Q: The target is thioredoxin from Eubacteriales: MISVITGETFENEVIKSKEPVLVDFFATWCGPCKMVGPVLEKLSDDYSGKVKFTKLDIDKAEQLAIKHNVFSVPSMLIFKNGEEVGRIVGALPPTEISKKIDELI

The starting nanobody, numbered sequentially along its chain, is: QVQLVESGGGLVQAGGSLRLSCAASGFTVSDARNGWYRQAPGKEREFVAAITPGDGSTYYADSVKGRFTISRDNAKNTVYLQMNSLKPEDTAVYYCAVLLASSYDEGVLLYYWGQGTQVTVSS

Structure prediction before any mutation:
């Protein structure tokens, strides 16, 4: 399950989270973003209790995307203890995404 | 090759108006997300306005809502920012930017940036 977050909820849902958080910065009209969404939904089940999966629409939180240097979509930023520990850029196969998550948590 | 050329900046008195232009080449403006951003000296870059591909939904920073209007002219392949009721705090370099499909990686869209145009609002 993937939680939708906003610029208003980012601090509490991501920065203050006690578990690692993946944030999928996406746009609703972005083709590659639409392709990776179902992949992340399925992976979120595999990581239940290990990594919290969230998504953030850049059209509704543009200043936050700038603050975190998100200059491409989809960009999946991984946070641990309130700090970005890595990111996954672009629509990748599930095995590539899970491999990168495992390396960072 | 993607190019974005801003123009229309200048010096204007508070309460005045300016229209910025962003002439685009290498892509069709209606196929891309186009936006305006600004950066004042000593401050971080700030989102101003954006227009989405296709239906042209628009988004604005709270600080400019009701005063600024983003639009595009598909025949001229140009994006505009109409800035009315200007205030000294609007003083900044204004950049246009576009979010486009990458020619190098079909699985990602990337931002491309213009060089900026100075807007100075005197009190």
């Amino acid at each position: 399950m993937i939680s939708v977050i906003t610029g208003e909820t980012f601090e509490n849902e991501v920065i203050k989270s006690k578990e690692p958080v993946l944030v999928d910065f996406f746009a609703t009209w972005c083709g590659p973003c639409k392709m990776v969404g179902p992949v992340l939904e399925k992976l979120s089940d595999d990581y239940s209790g290990k990594v919290k999966f969230t998504k953030l629409d850049i059209d509704k939180a543009e200043q936050l995307a700038i603050k975190h240097n998100v200059f491409s979509v989809p960009s999946m930023l991984i946070f641990k203890n309130g700090e970005e520990v890595g990111r996954i850029v672009g629509a990748l196969p599930p095995t590539e995404i899970s491999k990168k998550i495992d390396e960072l948590i | 090759q993607v190019q974005l050329v801003e123009s229309g900046g200048g010096l204007v008195q508070a309460g005045g108006s300016l229209r910025l232009s962003c002439a685009a080449s290498g892509f069709t403006v209606s196929d891309a997300r186009n936006g305006w951003y600004r950066q004042a000296p000593g401050k971080e870059r700030e989102f101003v306005a954006a227009i989405t591909p296709g239906d042209g939904s628009t988004y604005y920073a709270d600080s400019v809502k009701g005063r600024f209007t983003i639009s595009r002219d598909n025949a001229k392949n140009t994006v505009y920012l109409q800035m009315n009721s200007l205030k000294p705090e609007d003083t900044a370099v204004y950049y246009c930017a576009v979010l486009l499909a990458s020619s190098y990686d079909e699985g990602v869209l990337l931002y491309y940036w213009g060089q900026g145009t100075q807007v100075t609002v005197s009190s």

A: Every structure and binding effect discussed here is computed, not measured.

Q: Is a nanobody with tryptophan in place of Tyr59 and arginine in place of Leu109 worth synthesizing for tighter binding?

A: No, it is predicted to bind far worse. Originally, Tyr59 rests against target Asp59, and Leu109 in CDR3 meets target Trp29, Cys30, Pro32 and Val73. That nonpolar patch may reject a charge, but the variant cannot be placed reliably.

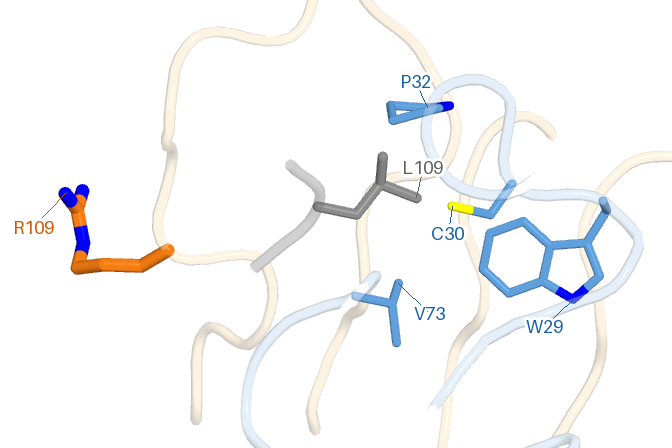
Arginine in place of Leu109, overlaid on the earlier pose, with the old side chain gray, the new orange, and target Trp29, Cys30, Pro32 and Val73 blue. The close-ups each come from a single predicted structure, whose polar contacts are dashed; the text goes by what most predictions agree on, which may be fewer bonds.

Q: Is affinity gained or lost with isoleucine in place of Thr52, proline in place of Leu99, asparagine in place of Val108 and glycine in place of Leu109?

A: Predicted affinity drops sharply. Thr52 and both leucines normally touch target Trp29, while Val108 meets target Gly90. No dependable complex emerges, plausibly because CDR3 loses so much hydrophobic surface.

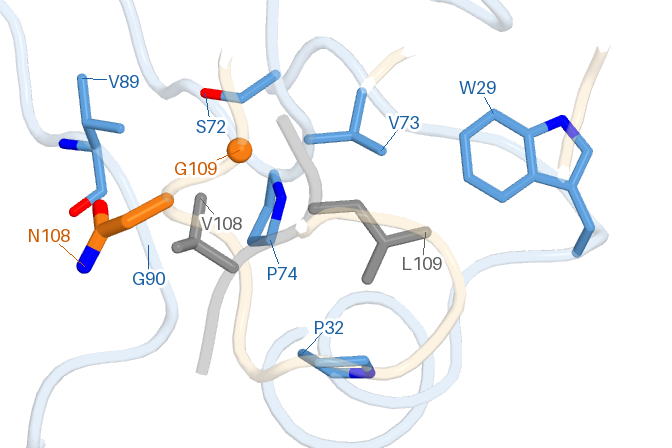
Glycine in place of Leu109 and asparagine in place of Val108, near target Trp29, Val73 and Gly90.

Q: Would serine in place of Tyr59 and asparagine in place of Tyr111 weaken binding?

A: Yes, modelled binding is weaker. Ser59 trades contact with target Asp59 for a hydrogen bond to target Glu62, which loses its salt bridge to binder Arg33. Asn111 keeps the packing and backbone bond with target Phe71. The lost bridge or the missing rings could be responsible.

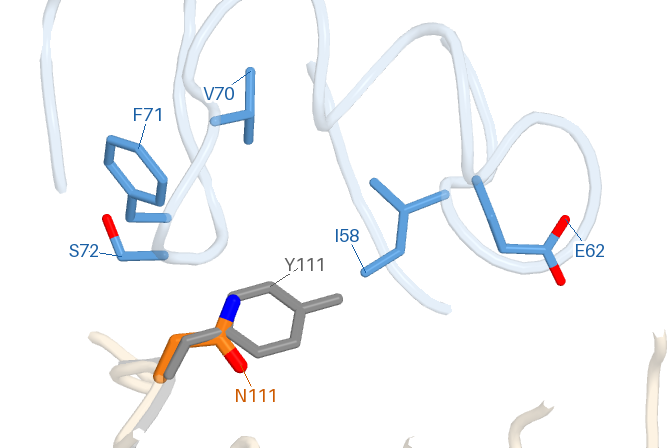
Asparagine in place of Tyr111, near target Glu62 and Phe71.

Q: Does affinity improve with tyrosine in place of Arg33, lysine in place of Thr52, proline in place of Gly107 and isoleucine in place of Leu109?

A: No, predicted affinity is far poorer, and the binding geometry is uncertain. Tyrosine cannot reproduce the salt bridges from Arg33 in CDR1 to target Asp59 and Glu62, and proline may distort the backbone that bonds to target Ala91.

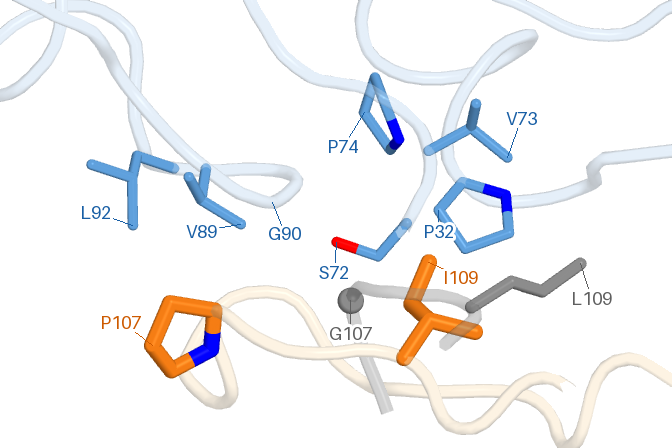
Isoleucine in place of Leu109 and proline in place of Gly107, near target Pro32, Val73 and Gly90.

Q: Which way do tyrosine in place of Arg33 and phenylalanine in place of Leu109 push binding?

A: Steeply downward, in the prediction. Both original residues touch target Trp29, and the arginine's charge is again removed. Without a trustworthy structure, the two effects cannot be separated.

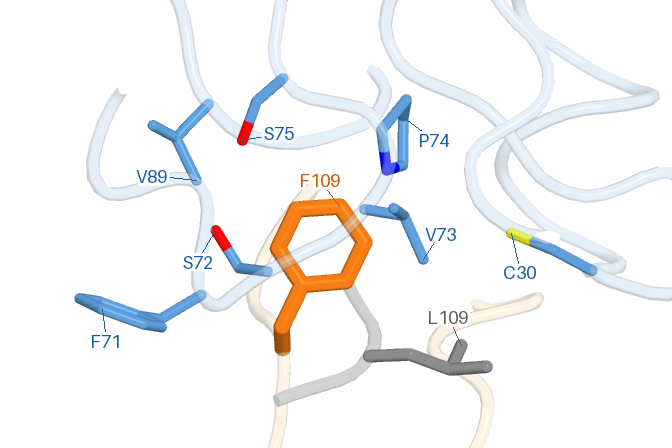
Phenylalanine in place of Leu109, overlaid on the earlier pose, near target Cys30, Val73 and Pro74.

Q: What's the verdict on asparagine in place of Gly107 and tyrosine in place of Leu109?

A: Favourable: predicted binding improves, and this becomes the working design. Asn107 retains the backbone hydrogen bond to target Ala91 and now also nestles against it. Tyr109 preserves leucine's contacts, including the backbone bond to target Val73. Fuller packing from either substitution may explain the gain.

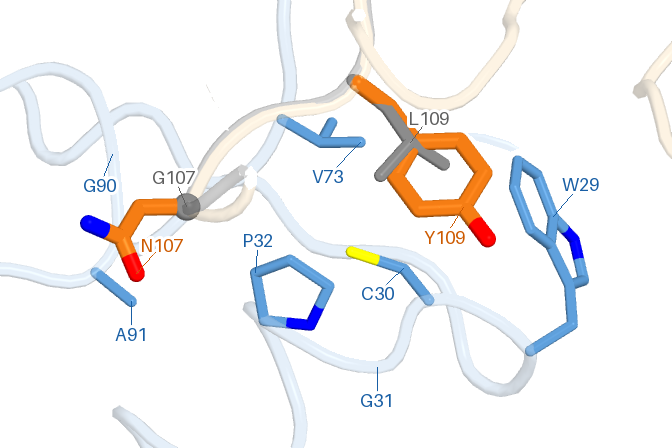
Tyrosine in place of Leu109 and asparagine in place of Gly107, near target Trp29, Pro32 and Ala91.

Q: Is it worth making a variant with tryptophan in place of Arg33, histidine in place of Tyr59, alanine in place of Asn107 and leucine in place of Tyr109?

A: No, it is expected to bind far worse than the working design, with no reliable placement. Leucine served at 109 initially, so suspicion falls elsewhere, especially on losing Arg33's salt bridges.

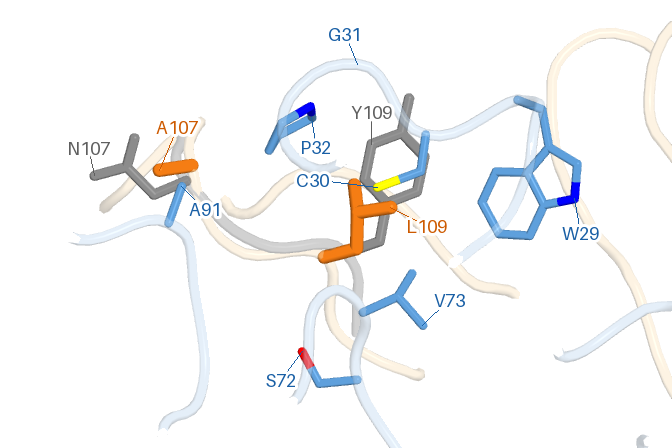
Leucine in place of Tyr109 and alanine in place of Asn107, near target Trp29, Val73 and Ala91.

Q: Is affinity gained or lost with histidine in place of Arg33, lysine in place of Tyr59, and glutamine in place of both Glu106 and Tyr109?

A: Much predicted affinity is lost, and the new contacts are uncertain. Glu106 only grazes target Pro32, so likelier causes include removing Arg33 and offering polar glutamine to the nonpolar patch.

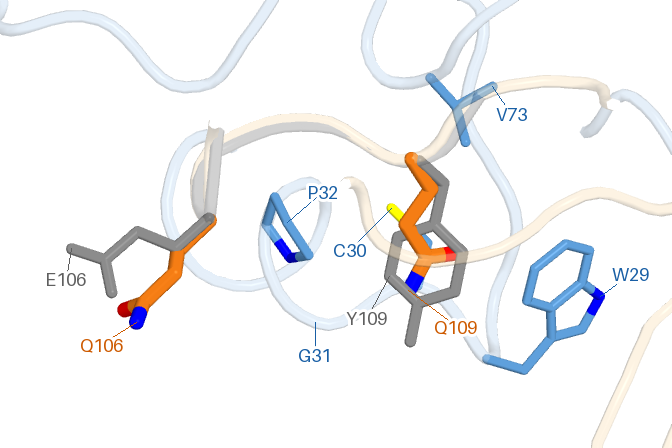
Glutamine in place of Tyr109 and Glu106, near target Trp29, Pro32 and Val73.

Q: Would binding suffer with glutamate in place of Ser103, proline in place of Glu106, leucine in place of Val108 and phenylalanine in place of Tyr109?

A: No, modelled binding is about equal, so the working design stays. Position 103 remains off the interface, Pro106 still skims target Pro32, and Leu108 meets target Gly90. Phe109 loses packing against target Val73 but keeps the backbone bond. Its tolerance here suggests that replacing Arg33 hurt the earlier phenylalanine variant.

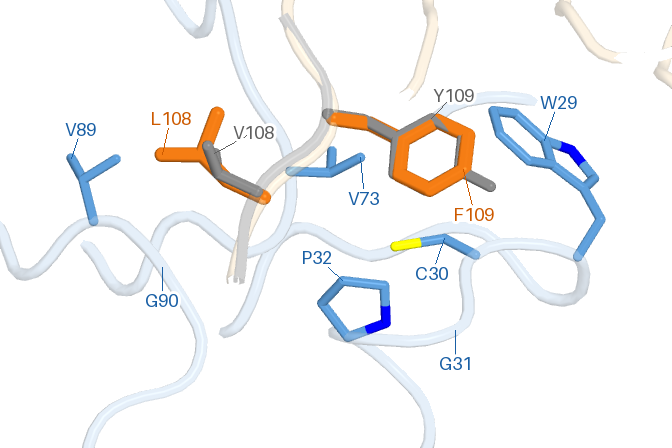
Phenylalanine in place of Tyr109 and leucine in place of Val108, near target Trp29, Val73 and Gly90.

Q: Does affinity improve with isoleucine in place of Ser57, leucine in place of Ala101, methionine in place of Val108 and threonine in place of Leu110?

A: Yes, predicted affinity is better, and all four join the working design. Leu101 newly reaches target Pro32. Thr110 hydrogen-bonds to target Ser72 and the Phe71 backbone, where leucine only brushed past. Met108 exchanges packing against target Gly90 for light, scattered contacts, and Ile57 makes no lasting contact. The new bonds and packing plausibly help, though no substitution is isolated.

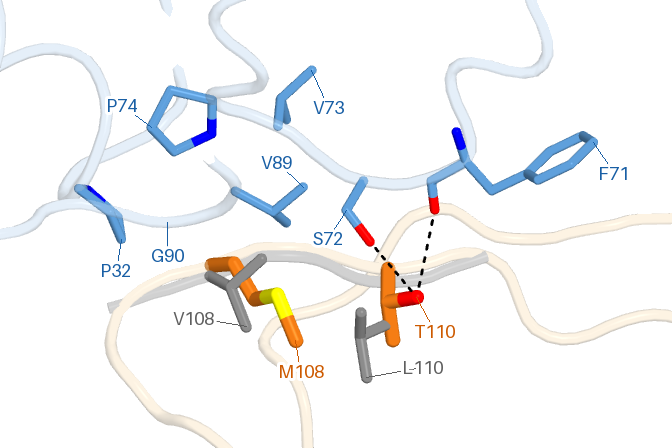
Methionine in place of Val108 and threonine in place of Leu110, near target Phe71, Ser72 and Gly90.

Q: In which direction do phenylalanine in place of Thr52 and tyrosine in place of Met108 push binding?

A: Far downward, as computed. Phe52 adds contact with target Asp59, and Tyr108 settles against target Ser72, Val89 and Gly90. However, binder Pro53, Leu99 and Asn107 lose packing against target Trp29, Val73 and Ala91, respectively. The larger rings may displace their neighbours.

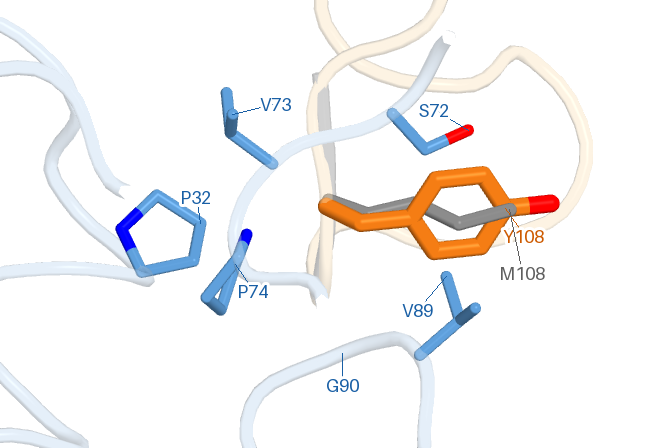
Tyrosine in place of Met108, near target Ser72, Val89 and Gly90.

Q: What's the verdict on arginine in place of Gly54 and aspartate in place of Ser102?

A: Neutral: predicted binding is about the same, and neither is kept. Neither original residue steadily engages the target, and afterward Arg54 merely grazes target Trp29.

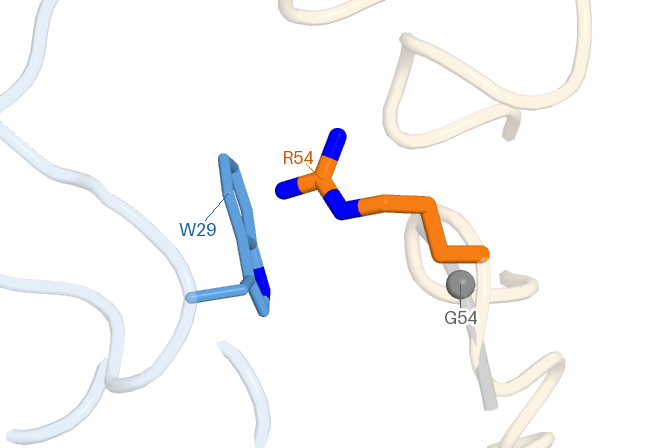
Arginine in place of Gly54, near target Trp29.

Q: Is a variant with tyrosine in place of Ser30 and asparagine in place of Asp105 worth synthesizing?

A: Probably not; predicted binding looks unchanged. Neither position holds the target before or after. Binder Asn107 gains a hydrogen bond to target Ala91, perhaps offsetting the packing that Leu99 and Tyr109 lose against target Val73.

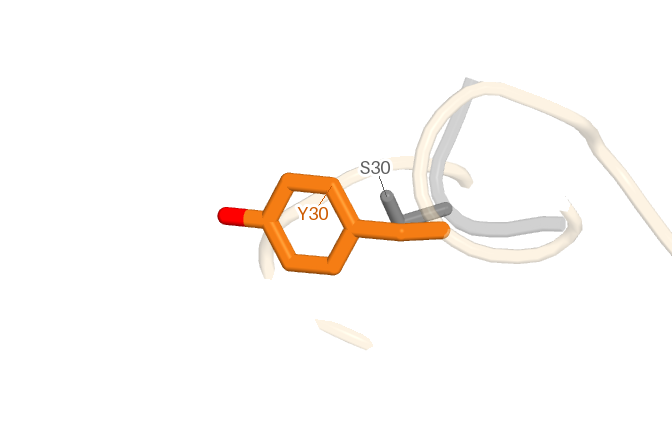
Tyrosine in place of Ser30, with no target residue close enough to draw.

Q: Is affinity gained or lost with tyrosine in place of Thr52 and aspartate in place of Tyr111?

A: A large loss is predicted, with no credible arrangement of the complex. A ring at 52 may again crowd target Trp29, while aspartate removes an aromatic partner for target Phe71 and could repel target Glu62.

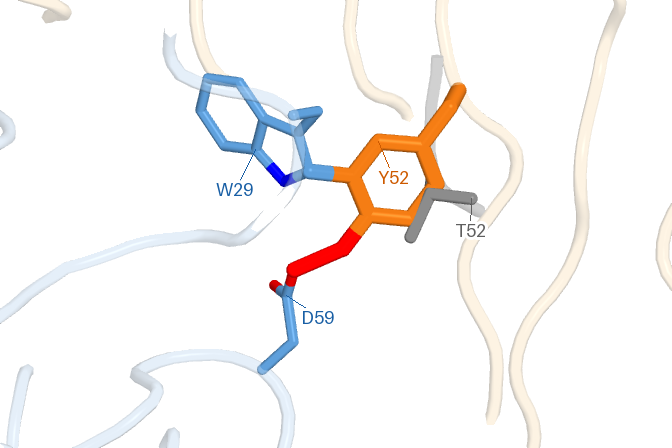
Tyrosine in place of Thr52, near target Trp29 and Asp59.

Q: Would the nanobody bind less well with tyrosine in place of Ser30 and arginine in place of Gly54?

A: No, it is expected to bind about as well, and the working design stands. Tyr30 stays clear and Arg54 just brushes target Trp29. Binder Tyr111 gains a hydrogen bond to target Glu62, while packing against target Val73 is lost.

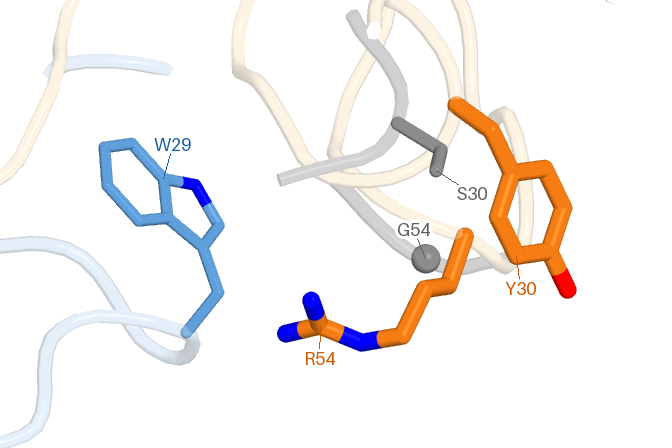
Arginine in place of Gly54 and tyrosine in place of Ser30, with target Trp29.

Q: Do arginine in place of Leu100 and glutamate in place of Leu101 give better affinity?

A: No, computed affinity is about equal, so neither is adopted. Position 100 has no steady contact either way. Glu101 gives up target Pro32 and Tyr109 loses packing against target Val73; the contacts don't explain why this costs so little.

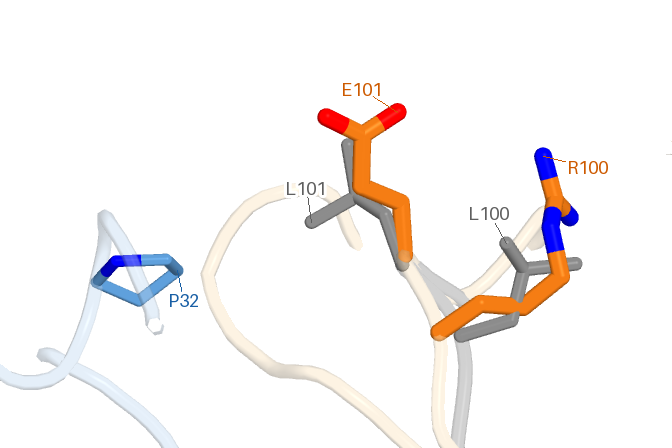
Glutamate in place of Leu101 and arginine in place of Leu100, with target Pro32.

Q: Which design comes out best?

A: The one carrying Ile57, Leu101, Asn107, Met108, Tyr109 and Thr110, which has a confidently modelled interface and is predicted to bind far better than the start: QVQLVESGGGLVQAGGSLRLSCAASGFTVSDARNGWYRQAPGKEREFVAAITPGDGITYYADSVKGRFTISRDNAKNTVYLQMNSLKPEDTAVYYCAVLLLSSYDENMYTYYWGQGTQVTVSS

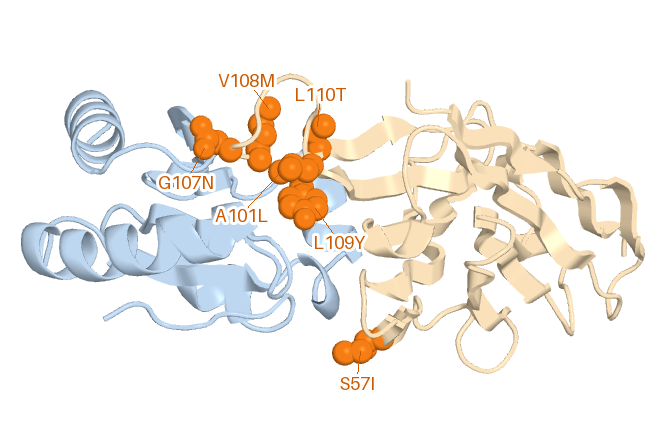
The final complex, with the target pale blue, the binder pale orange and side chains that differ from the start as orange spheres.

Q: What does this target want from a binder?

A: The predictions favour Arg33 bridging target Asp59 and Glu62, with compact Thr52, Pro53 and nonpolar Leu99 around target Trp29. In CDR3, positions 107, 109 and 111 make backbone bonds to target Ala91, Val73 and Phe71. An aromatic ring suits 109, and a small hydrogen-bonding side chain appears to suit 110. Tyr59 and Tyr111 seem worth keeping, while framework Tyr37, Arg45 and Phe47 hold the target's helical Glu62, Gln63 and Ile66.

Judging from combined substitutions, the predictions disfavour replacing Arg33, adding rings at 52, and putting arginine, glutamine or glycine at 109. Changes tried at peripheral binder positions such as 30, 54 and 102 offer little.